Biochemist: How does a nanobody grip a surface that mixes acidic and basic side chains with exposed backbone and small hydrophobic patches? That is the problem posed by this DUF7770 domain-containing protein from Eurotiomycetidae.

The target: MSFNPVHFVPASEKASMLALPVRSILAVGHRQKADTNHWCLYLSTPQNTSVRIDCQPSYSVPSTVLPGGSKANVVISRLNCPVSMEAEKSFDLAVKPNLTAADVYNTIIEHNRHKYEFDSEGVGCRCWTSGQLDFLLQQQILTNASEVAAVKEGILKLWPAGTPLALDQGAYYQ

The starting nanobody: DVQLVESGGGLVQPGGSLRLSCAASESIFSSGIMAWYRQGPGEQRELVAVILDSGTAWYADSVKGRFTISRDNAKNMVYLLMSNLRPEDTAVYYCNRYNREPWGQGTQVTVSS

Structural biologist: Every structure and binding effect we discuss is computed, not measured. Numbering runs sequentially along each chain rather than by an antibody scheme. Mutated residues are the binder's, and the partners they touch are the target's.

Biochemist: Round one is I33L with D53T. Ile33 in CDR1 rests on target Ala87 and Glu88, and Asp53 in CDR2 forms a salt bridge with Lys89. What happens?

Structural biologist: Predicted binding is reduced, so the start remains the running best. No reliable pose emerges, and neither mutation can be singled out.

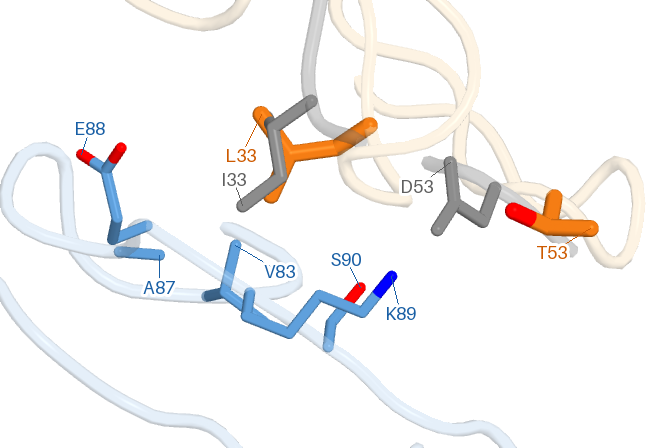
I33L and D53T near target Ala87, Glu88 and Lys89, with old side chains gray, new ones orange and target residues blue. Each close-up shows one of several predicted models, with close polar atoms joined by dashes; the description keeps to bonds found in a majority of the models.

Biochemist: What about W58I with R100Y? Trp58 in CDR2 covers Asn48, Cys81 and Pro82 and hydrogen-bonds to the Asn80 backbone. Arg100 in CDR3 pairs with Glu88 but lies against the like-charged Arg31.

Structural biologist: That scores below the start, with its placement uncertain. Losing a broad ring and a salt bridge may outweigh any relief from repulsion.

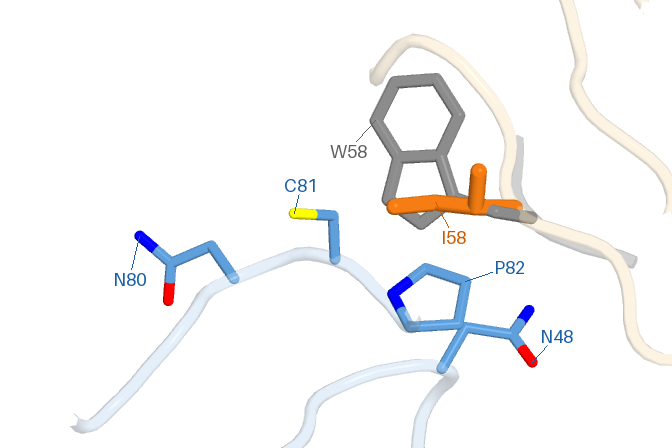
W58I beside target Asn48, Cys81 and Pro82.

Biochemist: And D53Y with R100K, changing the partners of Lys89 and Glu88?

Structural biologist: It is a poorer predicted binder. Lysine keeps the positive charge, but without a dependable pose the cause stays open.

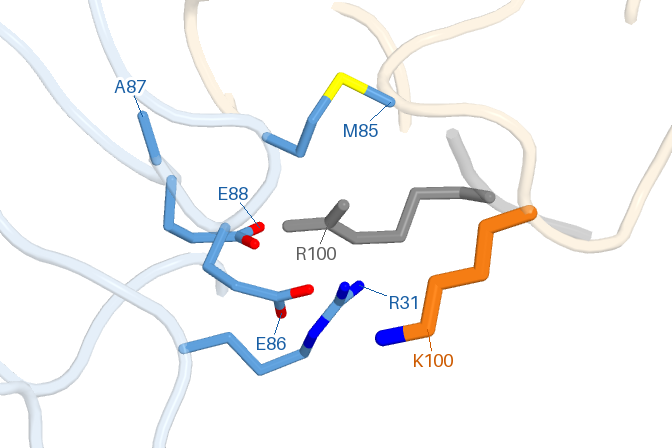
R100K laid onto the earlier pose, near target Arg31 and Glu88.

Biochemist: Next, S30H with Y98V. Ser30 in CDR1 grazes Lys89, Trp159 and Pro160. Tyr98 in CDR3 lies along Val83, Ser84, Met85 and Ala87, hydrogen-bonding to the Val83 backbone.

Structural biologist: The pair is predicted to be deleterious. The geometry is unresolved, though valine plausibly lacks the reach to span that target loop.

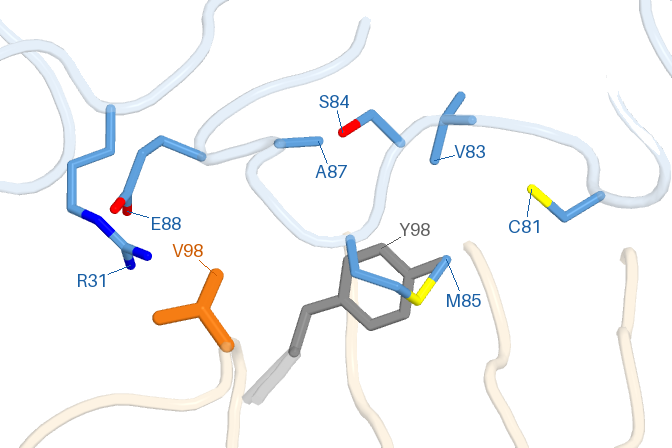
Y98V beside target Val83, Ser84 and Met85.

Biochemist: How about S31Q with D53Q? Ser31 in CDR1 brushes Glu88, Lys89 and Pro160, while Asp53 has its salt bridge.

Structural biologist: Predicted binding is improved, making this the running best. Gln31 finds no steady partner, but Gln53 lies against Lys89 and hydrogen-bonds to Ser90 and the backbones of Glu88 and Ser90. Its longer, neutral amide may suit that strand, though the mutations aren't separated. Elsewhere, binder Ile28 gains Pro160 and Arg100 gains the Glu86 backbone, while Trp58 loses Asn80 and Cys81.

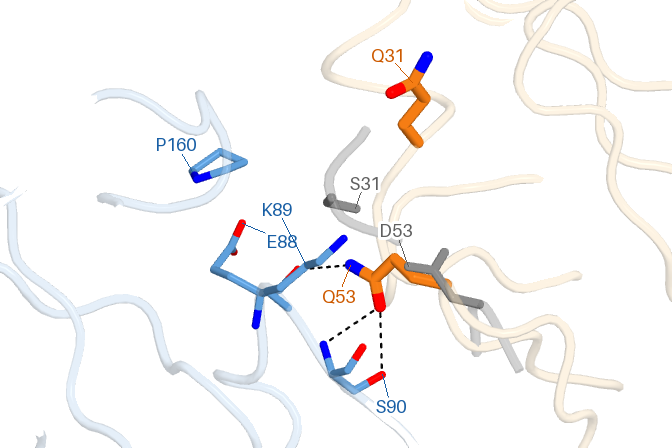
D53Q and S31Q with target Glu88, Lys89, Ser90 and Pro160.

Biochemist: From there, Q53H with W58Y? Gln53 holds that strand, and Trp58 now touches Ser44, Asn48 and Pro82.

Structural biologist: By the model, it is far less likely to bind, and no pose is convincing. Histidine may miss the amide's bonds, or tyrosine may cover too little.

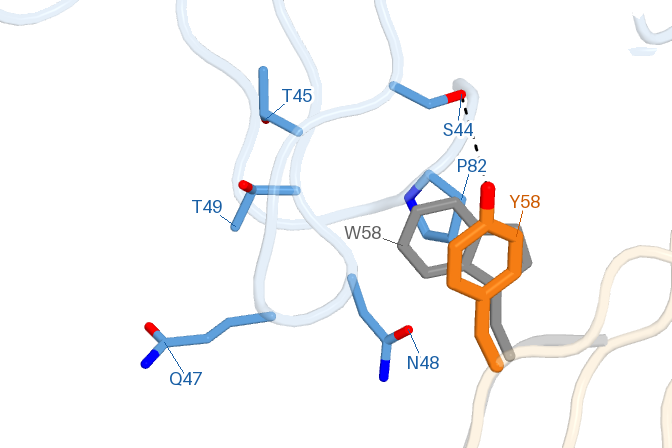
W58Y near target Ser44, Asn48 and Pro82.

Biochemist: What does Y59D do? Tyr59 in CDR2 makes a backbone hydrogen bond with Asn48.

Structural biologist: It is predicted to be beneficial and joins the running best. Asp59 keeps that bond and adds another to Asn48, probably because a carboxylate readily accepts one from an amide.

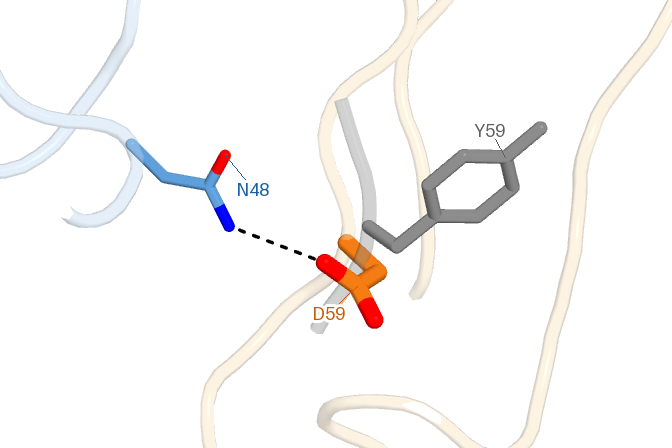
Y59D beside target Asn48.

Biochemist: Then W58S with D59T? Both old residues contact Asn48, and Trp58 also meets Pro82.

Structural biologist: This scores below the running best. Ser58 still touches both partners, but Thr59 only skims Asn48. The lost hydrogen bonds or the smaller surface could be responsible, despite a new backbone bond between binder Ala57 and target Asn48.

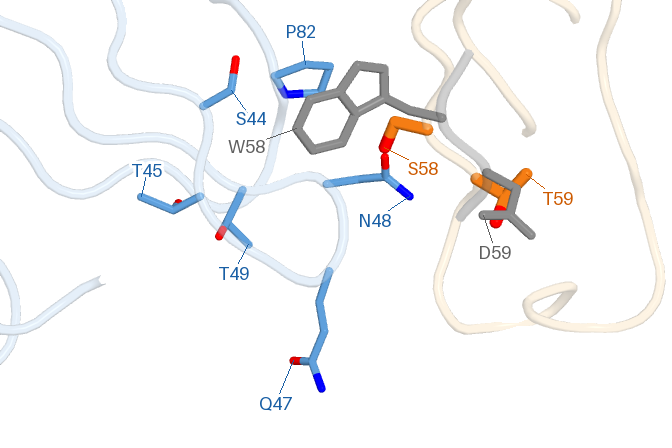
W58S and D59T near target Asn48 and Pro82.

Biochemist: And W58L with R97E? Trp58 sits as before, while Arg97 in CDR3 pairs with Glu88, touches Pro160 and lies near Arg31.

Structural biologist: Predicted binding is sharply reduced. There is no trustworthy pose, but glutamate might repel target Glu88, and leucine offers less surface than tryptophan.

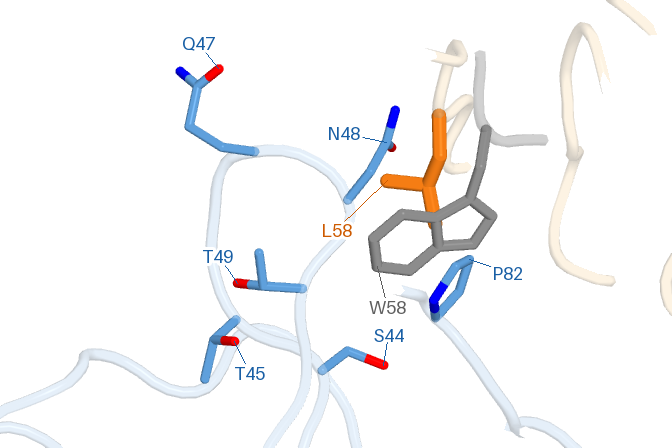
W58L near target Asn48 and Pro82.

Biochemist: What of I28F with N99M? Ile28 in CDR1 leans on Pro160, and Asn99 in CDR3 on Met85.

Structural biologist: That is a much poorer predicted binder, with no settled placement. Extra bulk at either position may be hard to accommodate.

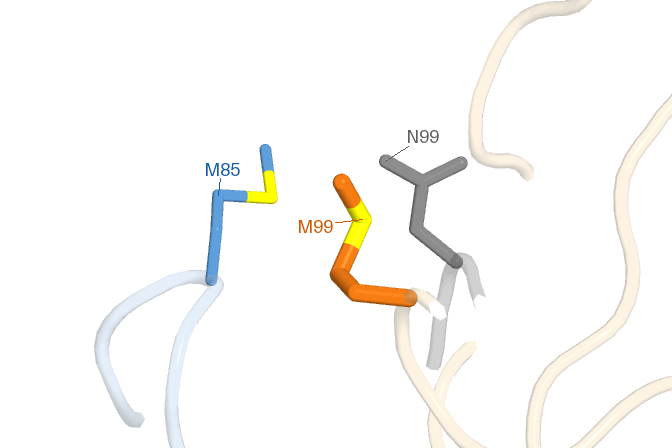
N99M beside target Met85.

Biochemist: And N99P alone, at that Met85 contact?

Structural biologist: It is predicted to be strongly deleterious. The contacts can't be assigned, but proline restricts the backbone and removes its amide hydrogen, which could distort CDR3.

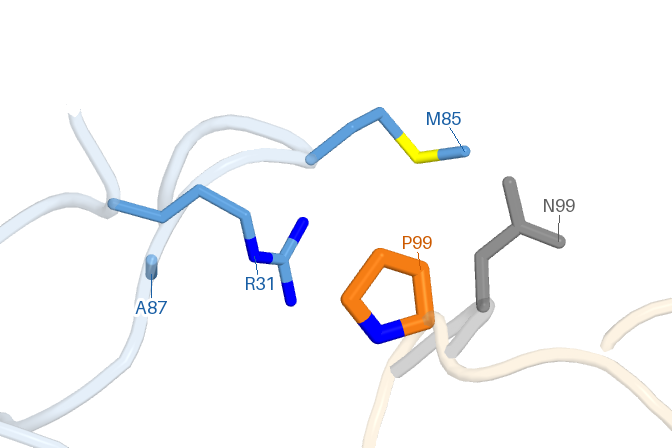
N99P near target Arg31, Met85 and Ala87.

Biochemist: How does Q53T fare, where glutamine bonds to Glu88 and Ser90?

Structural biologist: It scores far below the running best and has no clear pose. Short, branched threonine probably can't reproduce those bonds.

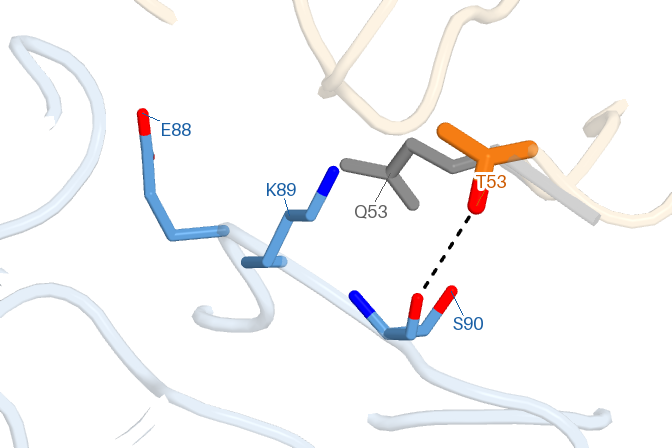
Q53T beside target Glu88, Lys89 and Ser90.

Biochemist: Now R97K with N99Y, at the Glu88 salt bridge and the Met85 contact?

Structural biologist: The model makes it much less likely to bind and can't place it reliably. The charge is preserved, so lysine's different geometry or tyrosine's bulk may be the problem.

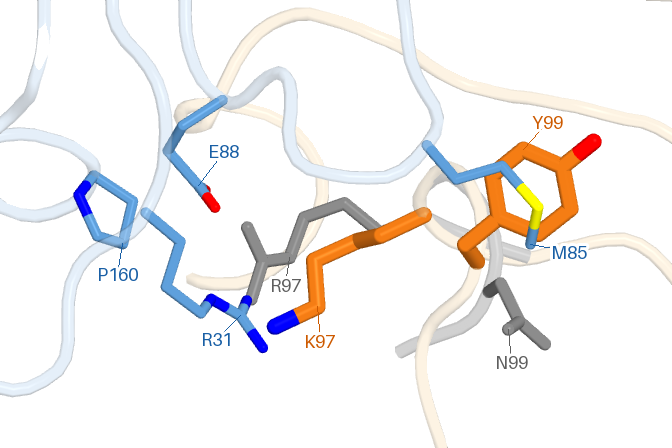
N99Y and R97K laid onto the earlier pose, near target Met85, Glu88 and Pro160.

Biochemist: What about Q53S, again facing the strand from Glu88 to Ser90?

Structural biologist: Predicted binding is reduced, though less than with threonine. Ser53 scarcely reaches Lys89 and Ser90, and the hydrogen bonds vanish, suggesting that glutamine's length matters.

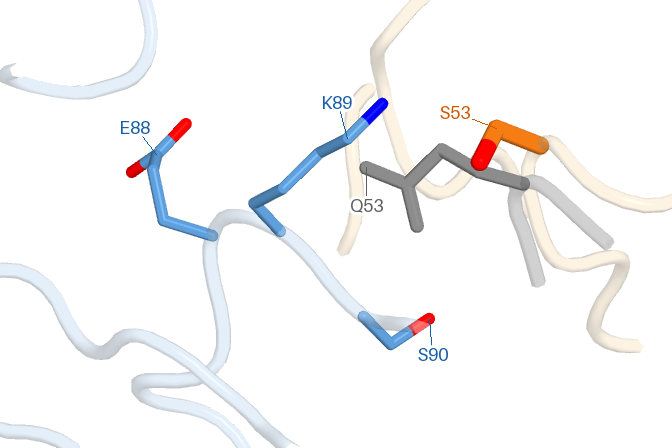
Q53S beside target Glu88, Lys89 and Ser90.

Biochemist: And T56G with Y98I? Thr56 in CDR2 hydrogen-bonds to Asp92, and Tyr98 lines Val83 through Met85.

Structural biologist: Together they are predicted to be highly deleterious, leaving the pose in doubt. Each removes a side chain capable of hydrogen bonding, so either could contribute.

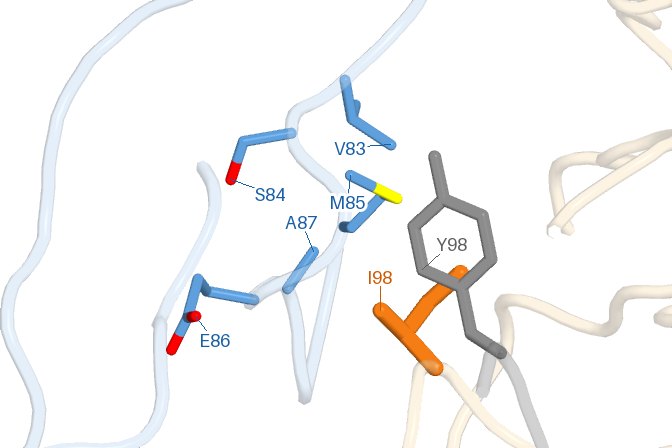
Y98I near target Val83, Ser84 and Met85.

Biochemist: How about I28T with N99G, where the old residues touch Pro160 and Met85?

Structural biologist: Predicted binding is greatly improved, and both enter the running best. Thr28 only grazes Pro160, and Gly99 has no stable contact. Binder Leu52 gains packing against target Ser90, while Gln53 loses its bond to that side chain. These contacts don't explain the gain. Glycine may let CDR3 relax, but neither mutation is isolated.

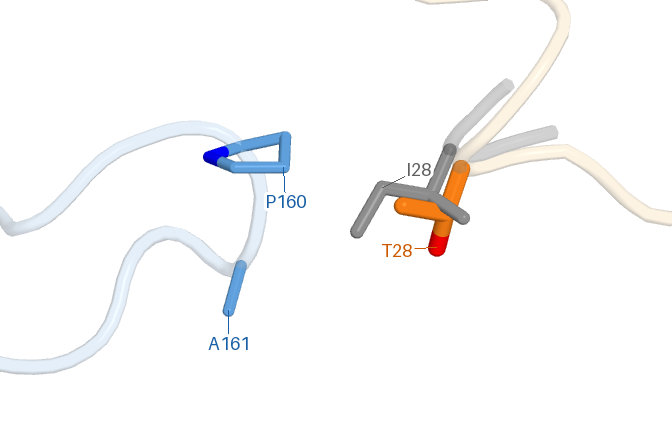
I28T beside target Pro160 and Ala161.

Biochemist: Then Y98W? Tyr98 now hydrogen-bonds to the backbones of Val83 and Ser84, and packs against both and Met85.

Structural biologist: It is a far poorer predicted binder. Trp98 still touches Val83 and Met85 and bonds to Ser84, but the Val83 bond goes, as does one from binder Ser54 to target Asp92. The larger ring may shift the whole interface.

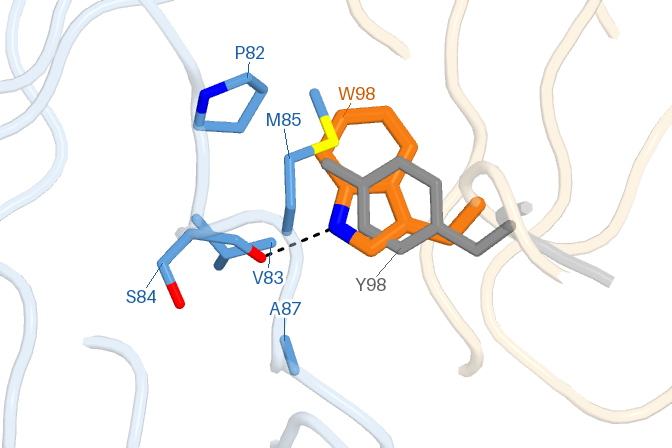
Y98W near target Val83, Ser84 and Met85.

Biochemist: And T56K with Y98R, changing the partners of Asp92 and that same loop?

Structural biologist: That scores far below the running best, without a credible pose. Lysine could in principle pair with Asp92, but these long, charged side chains may fit poorly where threonine and tyrosine sit.

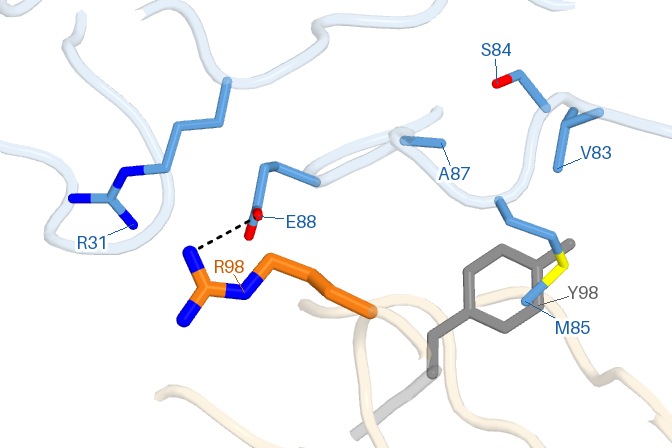
Y98R near target Arg31, Val83 and Met85.

Biochemist: Which design is best overall?

Structural biologist: The one carrying I28T, S31Q, D53Q, Y59D and N99G. Its predicted binding is much improved over the start, with moderate confidence in the interface.

Its sequence: DVQLVESGGGLVQPGGSLRLSCAASESTFSQGIMAWYRQGPGEQRELVAVILQSGTAWDADSVKGRFTISRDNAKNMVYLLMSNLRPEDTAVYYCNRYGREPWGQGTQVTVSS

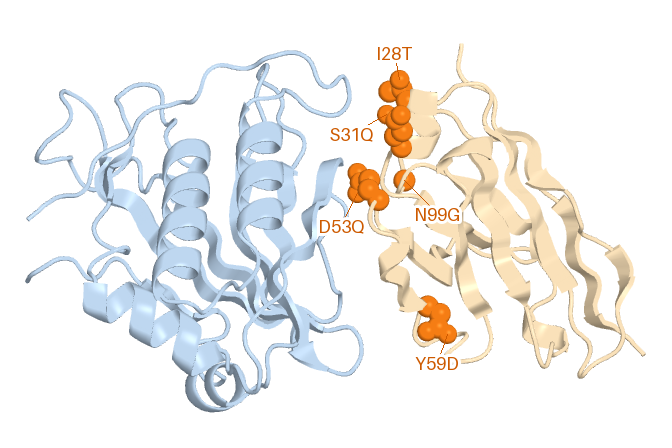
The final complex, target pale blue and binder pale orange, with side chains that differ from the start as orange spheres.

Biochemist: So what does this target want from a binder?

Structural biologist: The predictions favor hydrogen bonds to its exposed backbone, supported by packing. In CDR2, that means a long amide at 53 for the target's Glu88 to Ser90 strand, and hydroxyls at 54 and 56 for Asp92. Binder Leu52 covers target Leu26 and Ser90, and Trp58 covers Asn48, Pro82 and Val83. Aspartate is favored at 59, although its Asn48 bond isn't among the final design's main contacts.

In CDR3, they favor tyrosine at 98 along target Val83 to Met85, and arginines at 97 and 100 for Glu88, despite nearby Arg31. Glycine at 99 is favored together with threonine at 28. They argue against short side chains at 53, tryptophan at 98 and proline at 99. More tentatively, since the evidence comes from paired mutations, they discourage bulk at 99 and replacing Trp58 or either arginine.